User: The target is a type I site-specific deoxyribonuclease from Paracoccaceae.

Target sequence: MAWTSESDLETWMLARLDGLGYACGHGADISPEMRDPERRNFHDAILRKVFAASVRRLNPDLPDGAVNEVMAQVSDEVFAGDLISENRRLHGLMVRGVPVTYHLRGEERHDRARLIDWSDEANTWQAFNQVDMVGRSARIPDLVVYLNGLPLVVVELKGVEGADIEAAFNQIETYKGDIPNLFRTTVFSVISDGLNARYGTLSAGLDRFMRWRTIDGETIVPETKGLALETLTKGY

Starting nanobody, numbered sequentially: QVQLQESGGGLVQAGGSLRLSCAASGNDVSSYANGWYRQAPGKEREFVAAIFRLGTTLYADSVKGRFTISRDNAKNTVYLQMNSLKPEDTAVYYCASITPSYWGQGTQVTVSS

Computed backbone of the complex, before any changes:
């Protein structure tokens, strides 16, 4: 059946991602209002328990204190500069690892904690629709893809009626201004009306959004992991 | 090859309950996202509920809190428990494997005021 609404398109995309091995759900599942939530508050973009578990999984010799240091360096507690600079800083940490110092058996150790398994065998990929975020304003991105608890791709969907690609782009730009914490680790954004899709990096204007073949689930969704990982390594 | 068969529809008074069943053959319901959609006369088909591979669920706002999707892997069956039914819930209800897309034939639910 063809998509007849924005909600139907969201559901179809989540189901496609689910079939490809993503852990999928609704933004309410990661809400700060949950007991022991992934996100501590609506300003936080990071799925803290997933991220901490991933750091431990990828760096099994790190003591808890070092894991907490990694969490602190990636968290939004030190976001005072412009978004593009913060994004470059975090992408550098994602590619090179996070420097940590800790004590083990009385000795000071200096390591770089891995955040990503570049073979993609031990990564946790998730997708959630309707992710409530608060910054300068409250916004609800349509769909967010996470890698090891870090927001990696933001997807803005427009239904068939009355929407165009410029409107979807403008909504992404609005999110960058209103909820910039979501974009600190993001590699690219996707805008789509269900038939066509484009993607662009954080600083790309609409004229720099690259065409994605089709949003039929065979060309867009299967390539998302590869594109995201490749884009990170290139440093765009 | 995949076949989905709905059952459990019928006529019910407002405030009542119904449980729809969707028996699947040709696939395991635990291997794909499954859902319920509905279509009222003269309207487009709309999403009602989904259950994903790992058991998480998704609901349309209009049914949240009243409907519950579930599945029984041993019976290869997906269910929709519909409580506090309203005349606005009157529609043909379809179960589906969402992707790959397979659809049942539908079952009529009619809620009288």
């Amino acid at each position: 059946m063809a998509w007849t609404s924005e909600s139907d398109l969201e559901t179809w995309m989540l189901a496609r991602l689910d079939g490809l091995g993503y852990a999928c759900g609704h933004g309410a599942d990661i809400s700060p209002e949950m007991r022991d939530p992934e996100r501590r508050n609506f300003h936080d973009a990071i799925l803290r328990k997933v991220f901490a578990a991933s750091v431990r999984r990828l760096n099994p010799d790190l003591p808890d204190g070092a894991v907490n240091e990694v969490m602190a360096q990636v968290s939004d507690e030190v976001f005072a500069g412009d978004l593009i600079s913060e994004n470059r800083r975090l992408h550098g940490l994602m590619v090179r690892g996070v420097p940590v110092t800790y004590h083990l058996r009385g000795e000071e150790r200096h390591d770089r904690a891995r955040l990503i398994d570049w073979s993609d065998e031990a990564n946790t990929w998730q997708a959630f629709n309707q992710v409530d975020m608060v910054g300068r304003s409250a916004r609800i991105p349509d769909l967010v893809v996470y890698l090891n608890g870090l927001p990696l791709v933001v997807v803005e969907l427009k239904g068939v009626e009355g929407a165009d690609i410029e409107a979807a782009f403008n909504q992404i730009e609005t999110y960058k201004g209103d909820i910039p914490n979501l974009f600190r680790t993001t590699v690219f954004s996707v805008i789509s009306d269900g038939l066509n899709a484009r993607y662009g990096t954080l600083s790309a204007g609409l004229d720099r959004f690259m065409r994605w073949r089709t949003i039929d689930g065979e060309t867009i969704v299967p390539e998302t992991k590869g594109l995201a990982l490749e884009t990170l390594t290139k440093g765009y | 090859q995949v076949q989905l068969q709905e059952s459990g529809g019928g006529l019910v008074q407002a405030g009542g309950s119904l449980r729809l069943s969707c028996a699947a053959s040709g696939n395991d319901v635990s291997s794909y996202a499954n859902g319920w959609y509905r279509q009222a006369p003269g309207k487009e088909r709309e999403f009602v509920a989904a259950i994903f591979r790992l058991g998480t669920t998704l609901y349309a706002d209009s049914v949240k809190g009243r409907f519950t999707i579930s599945r029984d892997n041993a019976k290869n069956t997906v269910y929709l428990q519909m409580n506090s039914l309203k005349p606005e819930d009157t529609a043909v209800y379809y179960c589906a494997s969402i992707t790959p897309s397979y659809w049942g034939q539908g079952t009529q639910v009619t809620v009288s005021s």

Expert: All structures and binding effects here are predictions, with no binder made or tested.

User: What do the nanobody mutations A50G, L58A and I98M do?

Expert: A50 grazes target T11, L58 rests against target T11 and H26, and I98 meets target W12 and A15. This variant is expected to be a much weaker binder than the start, which remains the baseline. No reliable pose emerges, possibly because trimming two side chains leaves a gap.

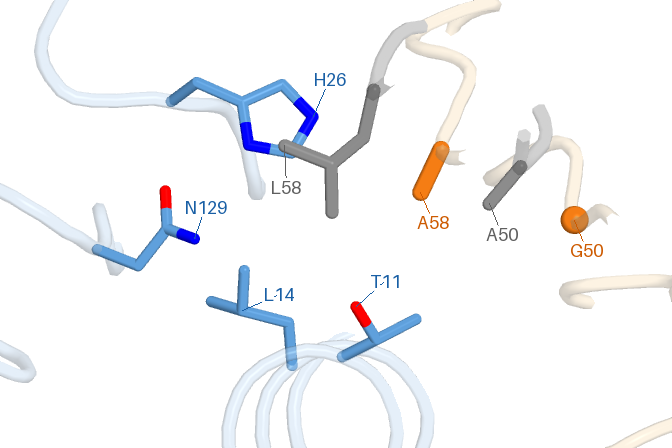
Binder L58A and A50G near target T11 and H26, with old side chains gray, new ones orange and target residues blue. Here and below, any dashes link polar atoms that lie close in one sampled model; the description keeps to bonds found in a majority of the models.

User: What about L58V with S101R?

Expert: L58 contacts target T11 and H26, while S101 brushes target M1. A far weaker binder is expected, with no dependable placement. Valine may be too short, or arginine too bulky.

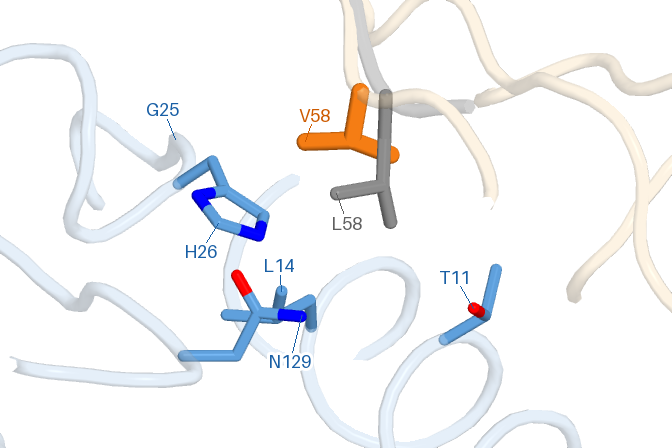
Binder L58V beside target T11, G25 and H26.

User: And L54M with L58S?

Expert: L54 lies against target A23, and L58 against target T11 and H26. The pair is expected to make a much weaker binder. Its pose is uncertain, but a small polar serine plausibly sacrifices hydrophobic packing.

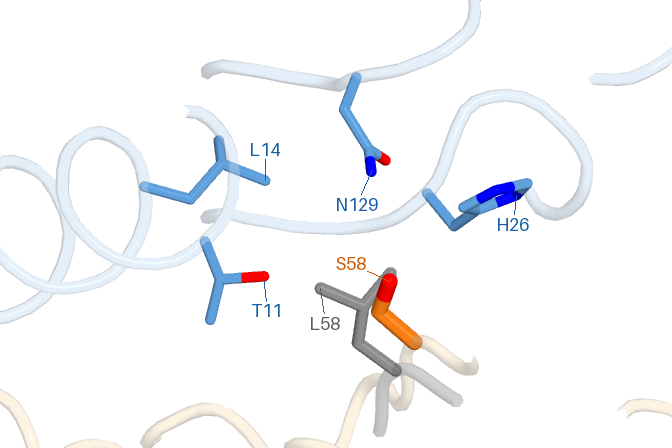
Binder L58S beside target T11 and H26.

User: How do L58I and T99E fare?

Expert: L58 touches target T11 and H26. T99 sits against target W12 and R16 and hydrogen-bonds to the A15 backbone. This variant is expected to be a stronger binder and becomes the baseline. I58 meets target G25 and H26, while E99 hydrogen-bonds to target W12 and lies along W12, A15 and R16. Glutamate may suit the positive charge of R16, though either mutation could supply the gain.

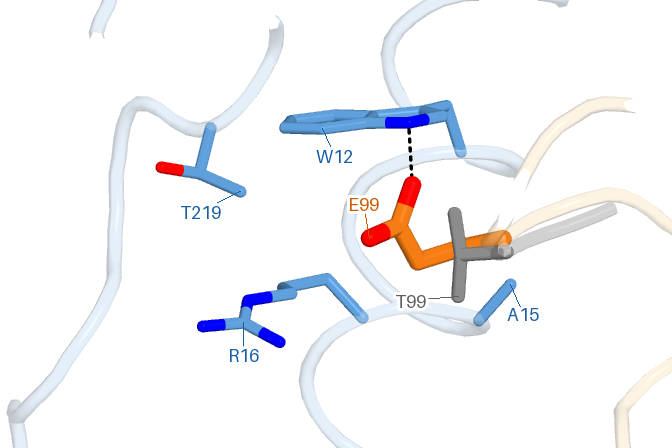
Binder T99E among target W12, A15 and R16.

User: What follows from D28P, E99T and S101A?

Expert: D28 has no lasting contact, E99 hydrogen-bonds to target W12, and S101 grazes target W3. The expectation is a weaker binder, so the baseline stays. P28 and A101 make no stable contacts, and binder F52 picks up target A15. T99 bonds to the target's A15 backbone instead of W12, perhaps a poorer arrangement.

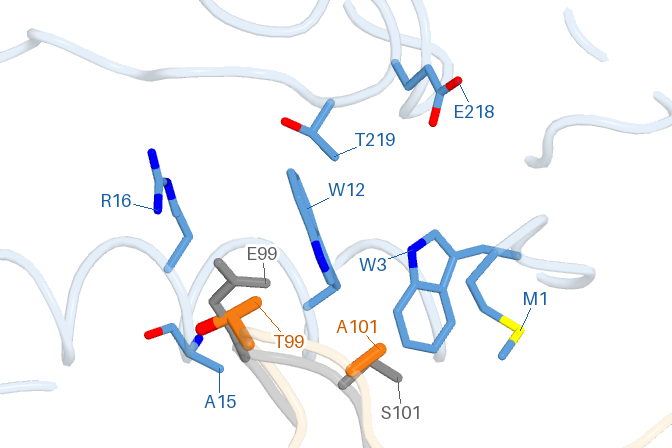
Binder E99T and S101A with target W3, W12, A15 and R16.

User: Suppose D28P comes with T56S and S101G?

Expert: T56 hydrogen-bonds to the target's C24 backbone, S101 skims target W3, and D28 has no regular partner. Expected to be a stronger binder, this becomes the baseline. S56 keeps the bond, while P28 and G101 lack steady contacts. Binder F52 gains target A15, and binder I58 loses target G25. These small shifts do not clearly explain the improvement.

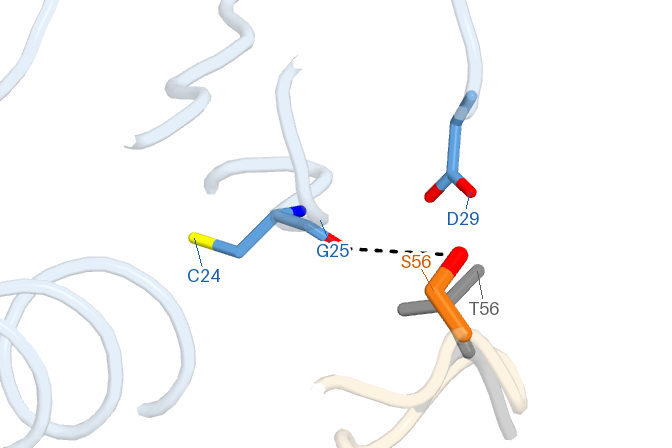
Binder T56S near target C24, G25 and D29.

User: What about Y32R and P100F?

Expert: Y32 only brushes target D18, and P100 has no persistent contact. The result is expected to be a stronger binder, and both mutations join the baseline. R32 hydrogen-bonds to the target's G19 backbone, and the backbone of binder E99 gains a bond to target W12. Arginine's long reach may help. F100 finds no steady partner, but an indirect contribution remains possible.

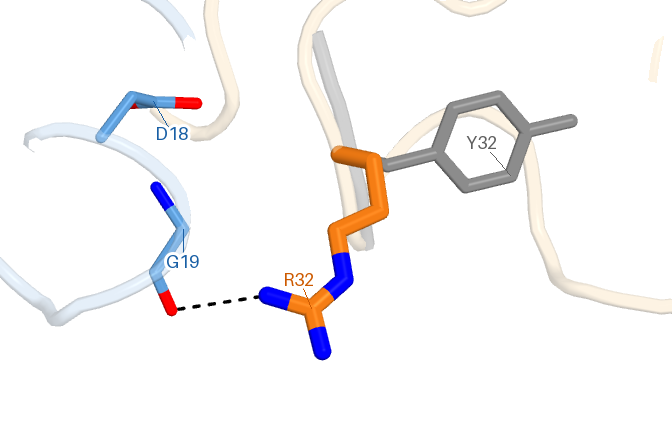
Binder Y32R beside target D18 and G19.

User: How about R53F with I98R?

Expert: R53 forms a salt bridge with target D18 and hydrogen-bonds to the backbones of D18, G21 and Y22. I98 rests on target T11 and A15. A much weaker binder is expected, without a trustworthy pose. Phenylalanine cannot reproduce arginine's polar network, and R98 probably forces charge against a largely nonpolar patch.

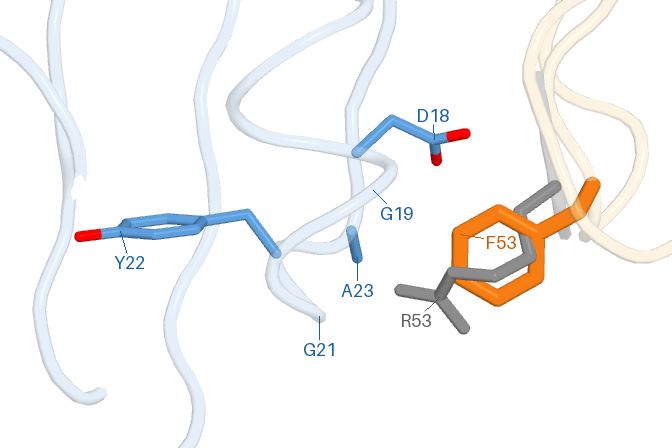
Binder R53F, overlaid on the baseline pose, near target D18, G21 and Y22.

User: What do F52I, I58P and E99P do?

Expert: F52 spans target L14, A15, D18, C24 and G25. I58 touches target H26, and E99 bonds to target W12 and forms a salt bridge with R16. This variant is expected to be a far weaker binder and cannot be placed reliably. Isoleucine covers less surface than the ring, and prolines, which lack a backbone hydrogen-bond donor, may distort the chain.

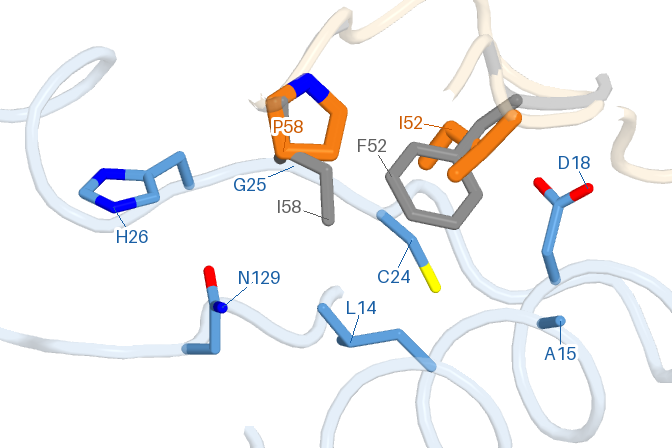
Binder F52I and I58P, overlaid on the baseline pose, near target L14, C24 and H26.

User: And I58L with I98L?

Expert: I58 contacts target H26, and I98 contacts target T11 and A15. The leucines are expected to give a weaker binder. L58 still meets target H26, but L98 only skims target T11, W12 and A15. Isoleucine's branch near the backbone may fit this helix more snugly.

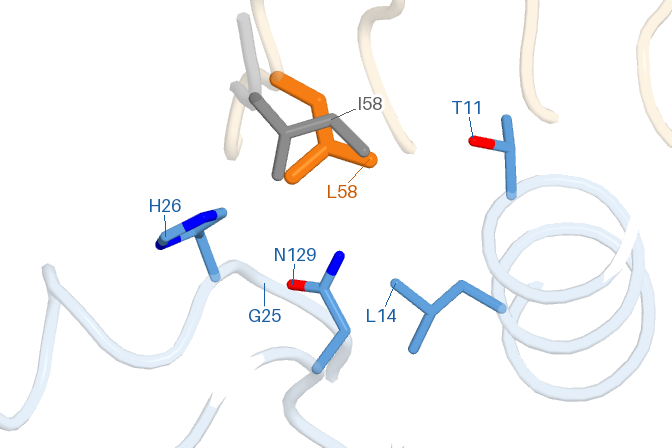
Binder I58L near target T11, G25 and H26.

User: What happens with A33M and E99Y?

Expert: A33 sits against target A15, while E99 bonds to target W12 and pairs with R16. A much weaker binder is expected. M33 keeps target A15 and adds a backbone hydrogen bond to D18, and Y99 leans on target R16 and G19. However, the W12 bond and R16 salt bridge disappear, as does binder R32's bond to target G19. Those losses probably outweigh the new contacts.

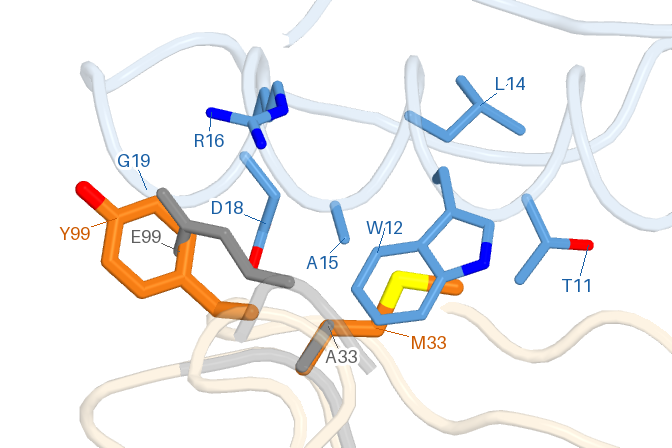
Binder E99Y and A33M with target W12, A15, R16 and G19.

User: What about F52G, E99T and G101Y?

Expert: F52 covers the target patch around L14 and C24, E99 pairs with target R16, and G101 has no lasting partner. This is expected to be a far weaker binder, with an unresolved pose. Removing both the ring and the charge likely strips away important contacts.

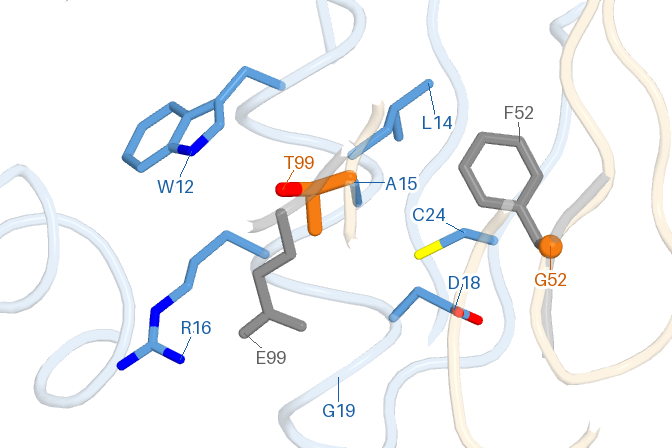
Binder E99T and F52G, overlaid on the baseline pose, near target L14, R16 and C24.

User: How do S56K and I58V compare with the baseline?

Expert: S56 hydrogen-bonds to the target's C24 backbone, and I58 touches target H26. Together the mutations are expected to yield a much weaker binder. V58 retains target H26, while K56 lies against target D29 and loses the C24 bond. That suggests a short hydroxyl suits this strand, although the smaller valine may also cost something.

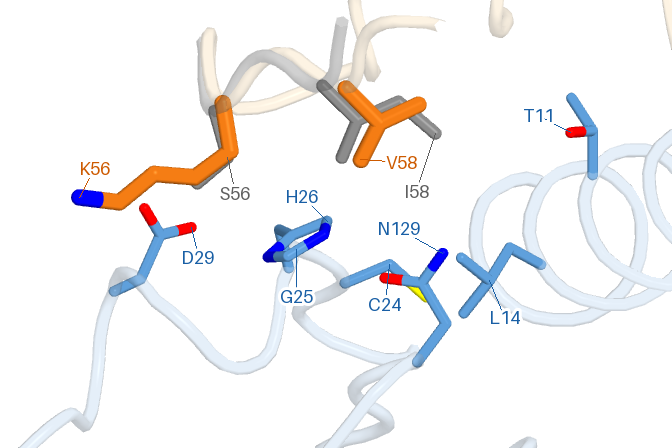
Binder I58V and S56K with target C24, H26 and D29.

User: And F52P, E99D and G101E?

Expert: F52 lies across target L14, A15 and C24, E99 reaches target R16, and G101 makes no steady contact. A far weaker binder is expected, and no convincing pose appears. Proline may leave the ring's space unfilled, and aspartate keeps the charge with less reach.

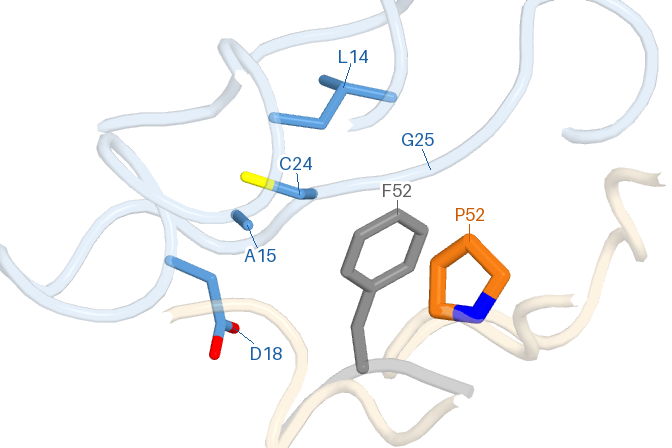
Binder F52P near target L14, A15 and C24.

User: What comes of L54Y and I58R?

Expert: L54 rests on target A23, and I58 on target H26. The variant is expected to be a much weaker binder. Its placement is uncertain, but the larger side chains may crowd this target strand.

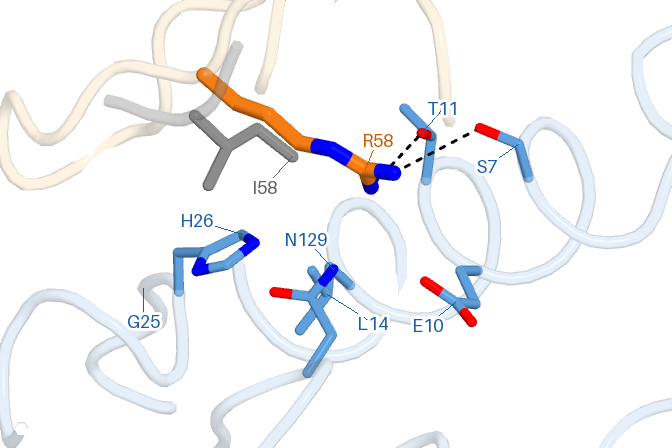
Binder I58R near target E10, T11 and H26.

User: What about F52R with I98V?

Expert: F52 bridges the target's helix at L14 and strand at C24, while I98 meets target T11 and A15. The expectation is a far weaker binder with no reliable pose. Burying arginine's charge could be costly, and valine offers less packing surface.

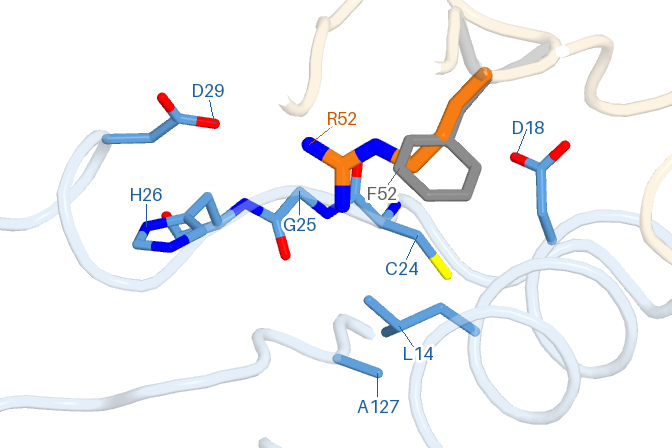
Binder F52R, overlaid on the baseline pose, near target L14, D18 and C24.

User: And R32Y with F52I?

Expert: R32 bonds to the target's G19 backbone, and F52 covers the patch around target L14 and C24. This variant is expected to be a much weaker binder. Its pose is unsettled, and losing either arginine's bond or the ring's breadth could contribute.

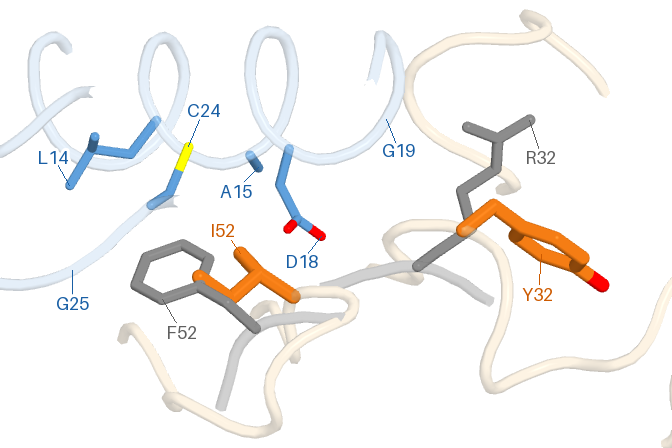
Binder F52I and R32Y with target L14, D18, G19 and C24.

User: Which design comes out best, and what does this target want?

Expert: The best carries D28P, Y32R, T56S, L58I, T99E, P100F and S101G, and is expected to be a much stronger binder than the start, with a confidently modelled interface.

Final sequence: QVQLQESGGGLVQAGGSLRLSCAASGNPVSSRANGWYRQAPGKEREFVAAIFRLGSTIYADSVKGRFTISRDNAKNTVYLQMNSLKPEDTAVYYCASIEFGYWGQGTQVTVSS

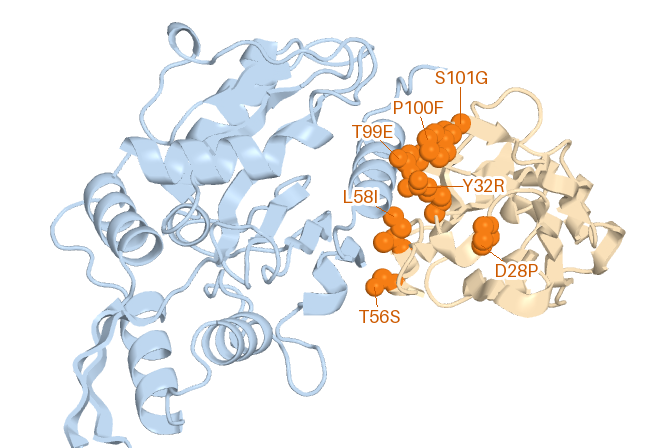
The final complex, with the target pale blue, the binder pale orange and side chains that differ from the start as orange spheres.

The predictions favor a hydrophobic center on the binder: aromatic F52 across target L14, A15 and C24, isoleucine at 98 against target T11 and A15, and isoleucine at 58 against target H26. Small A33 and nonpolar L54 add packing on target A15 and A23.

Around that center, they favor specific polar partners: binder R53 for target D18 and the nearby backbone, binder E99 for target W12 and R16, binder R32 for the target's G19 backbone, and a short hydroxyl at 56 for the target's C24 backbone.

They disfavor variants that remove the ring at 52, shrink 58, put positive charge in the center or give up glutamate at 99. Because the mutations come in groups, each single-position preference remains an inference.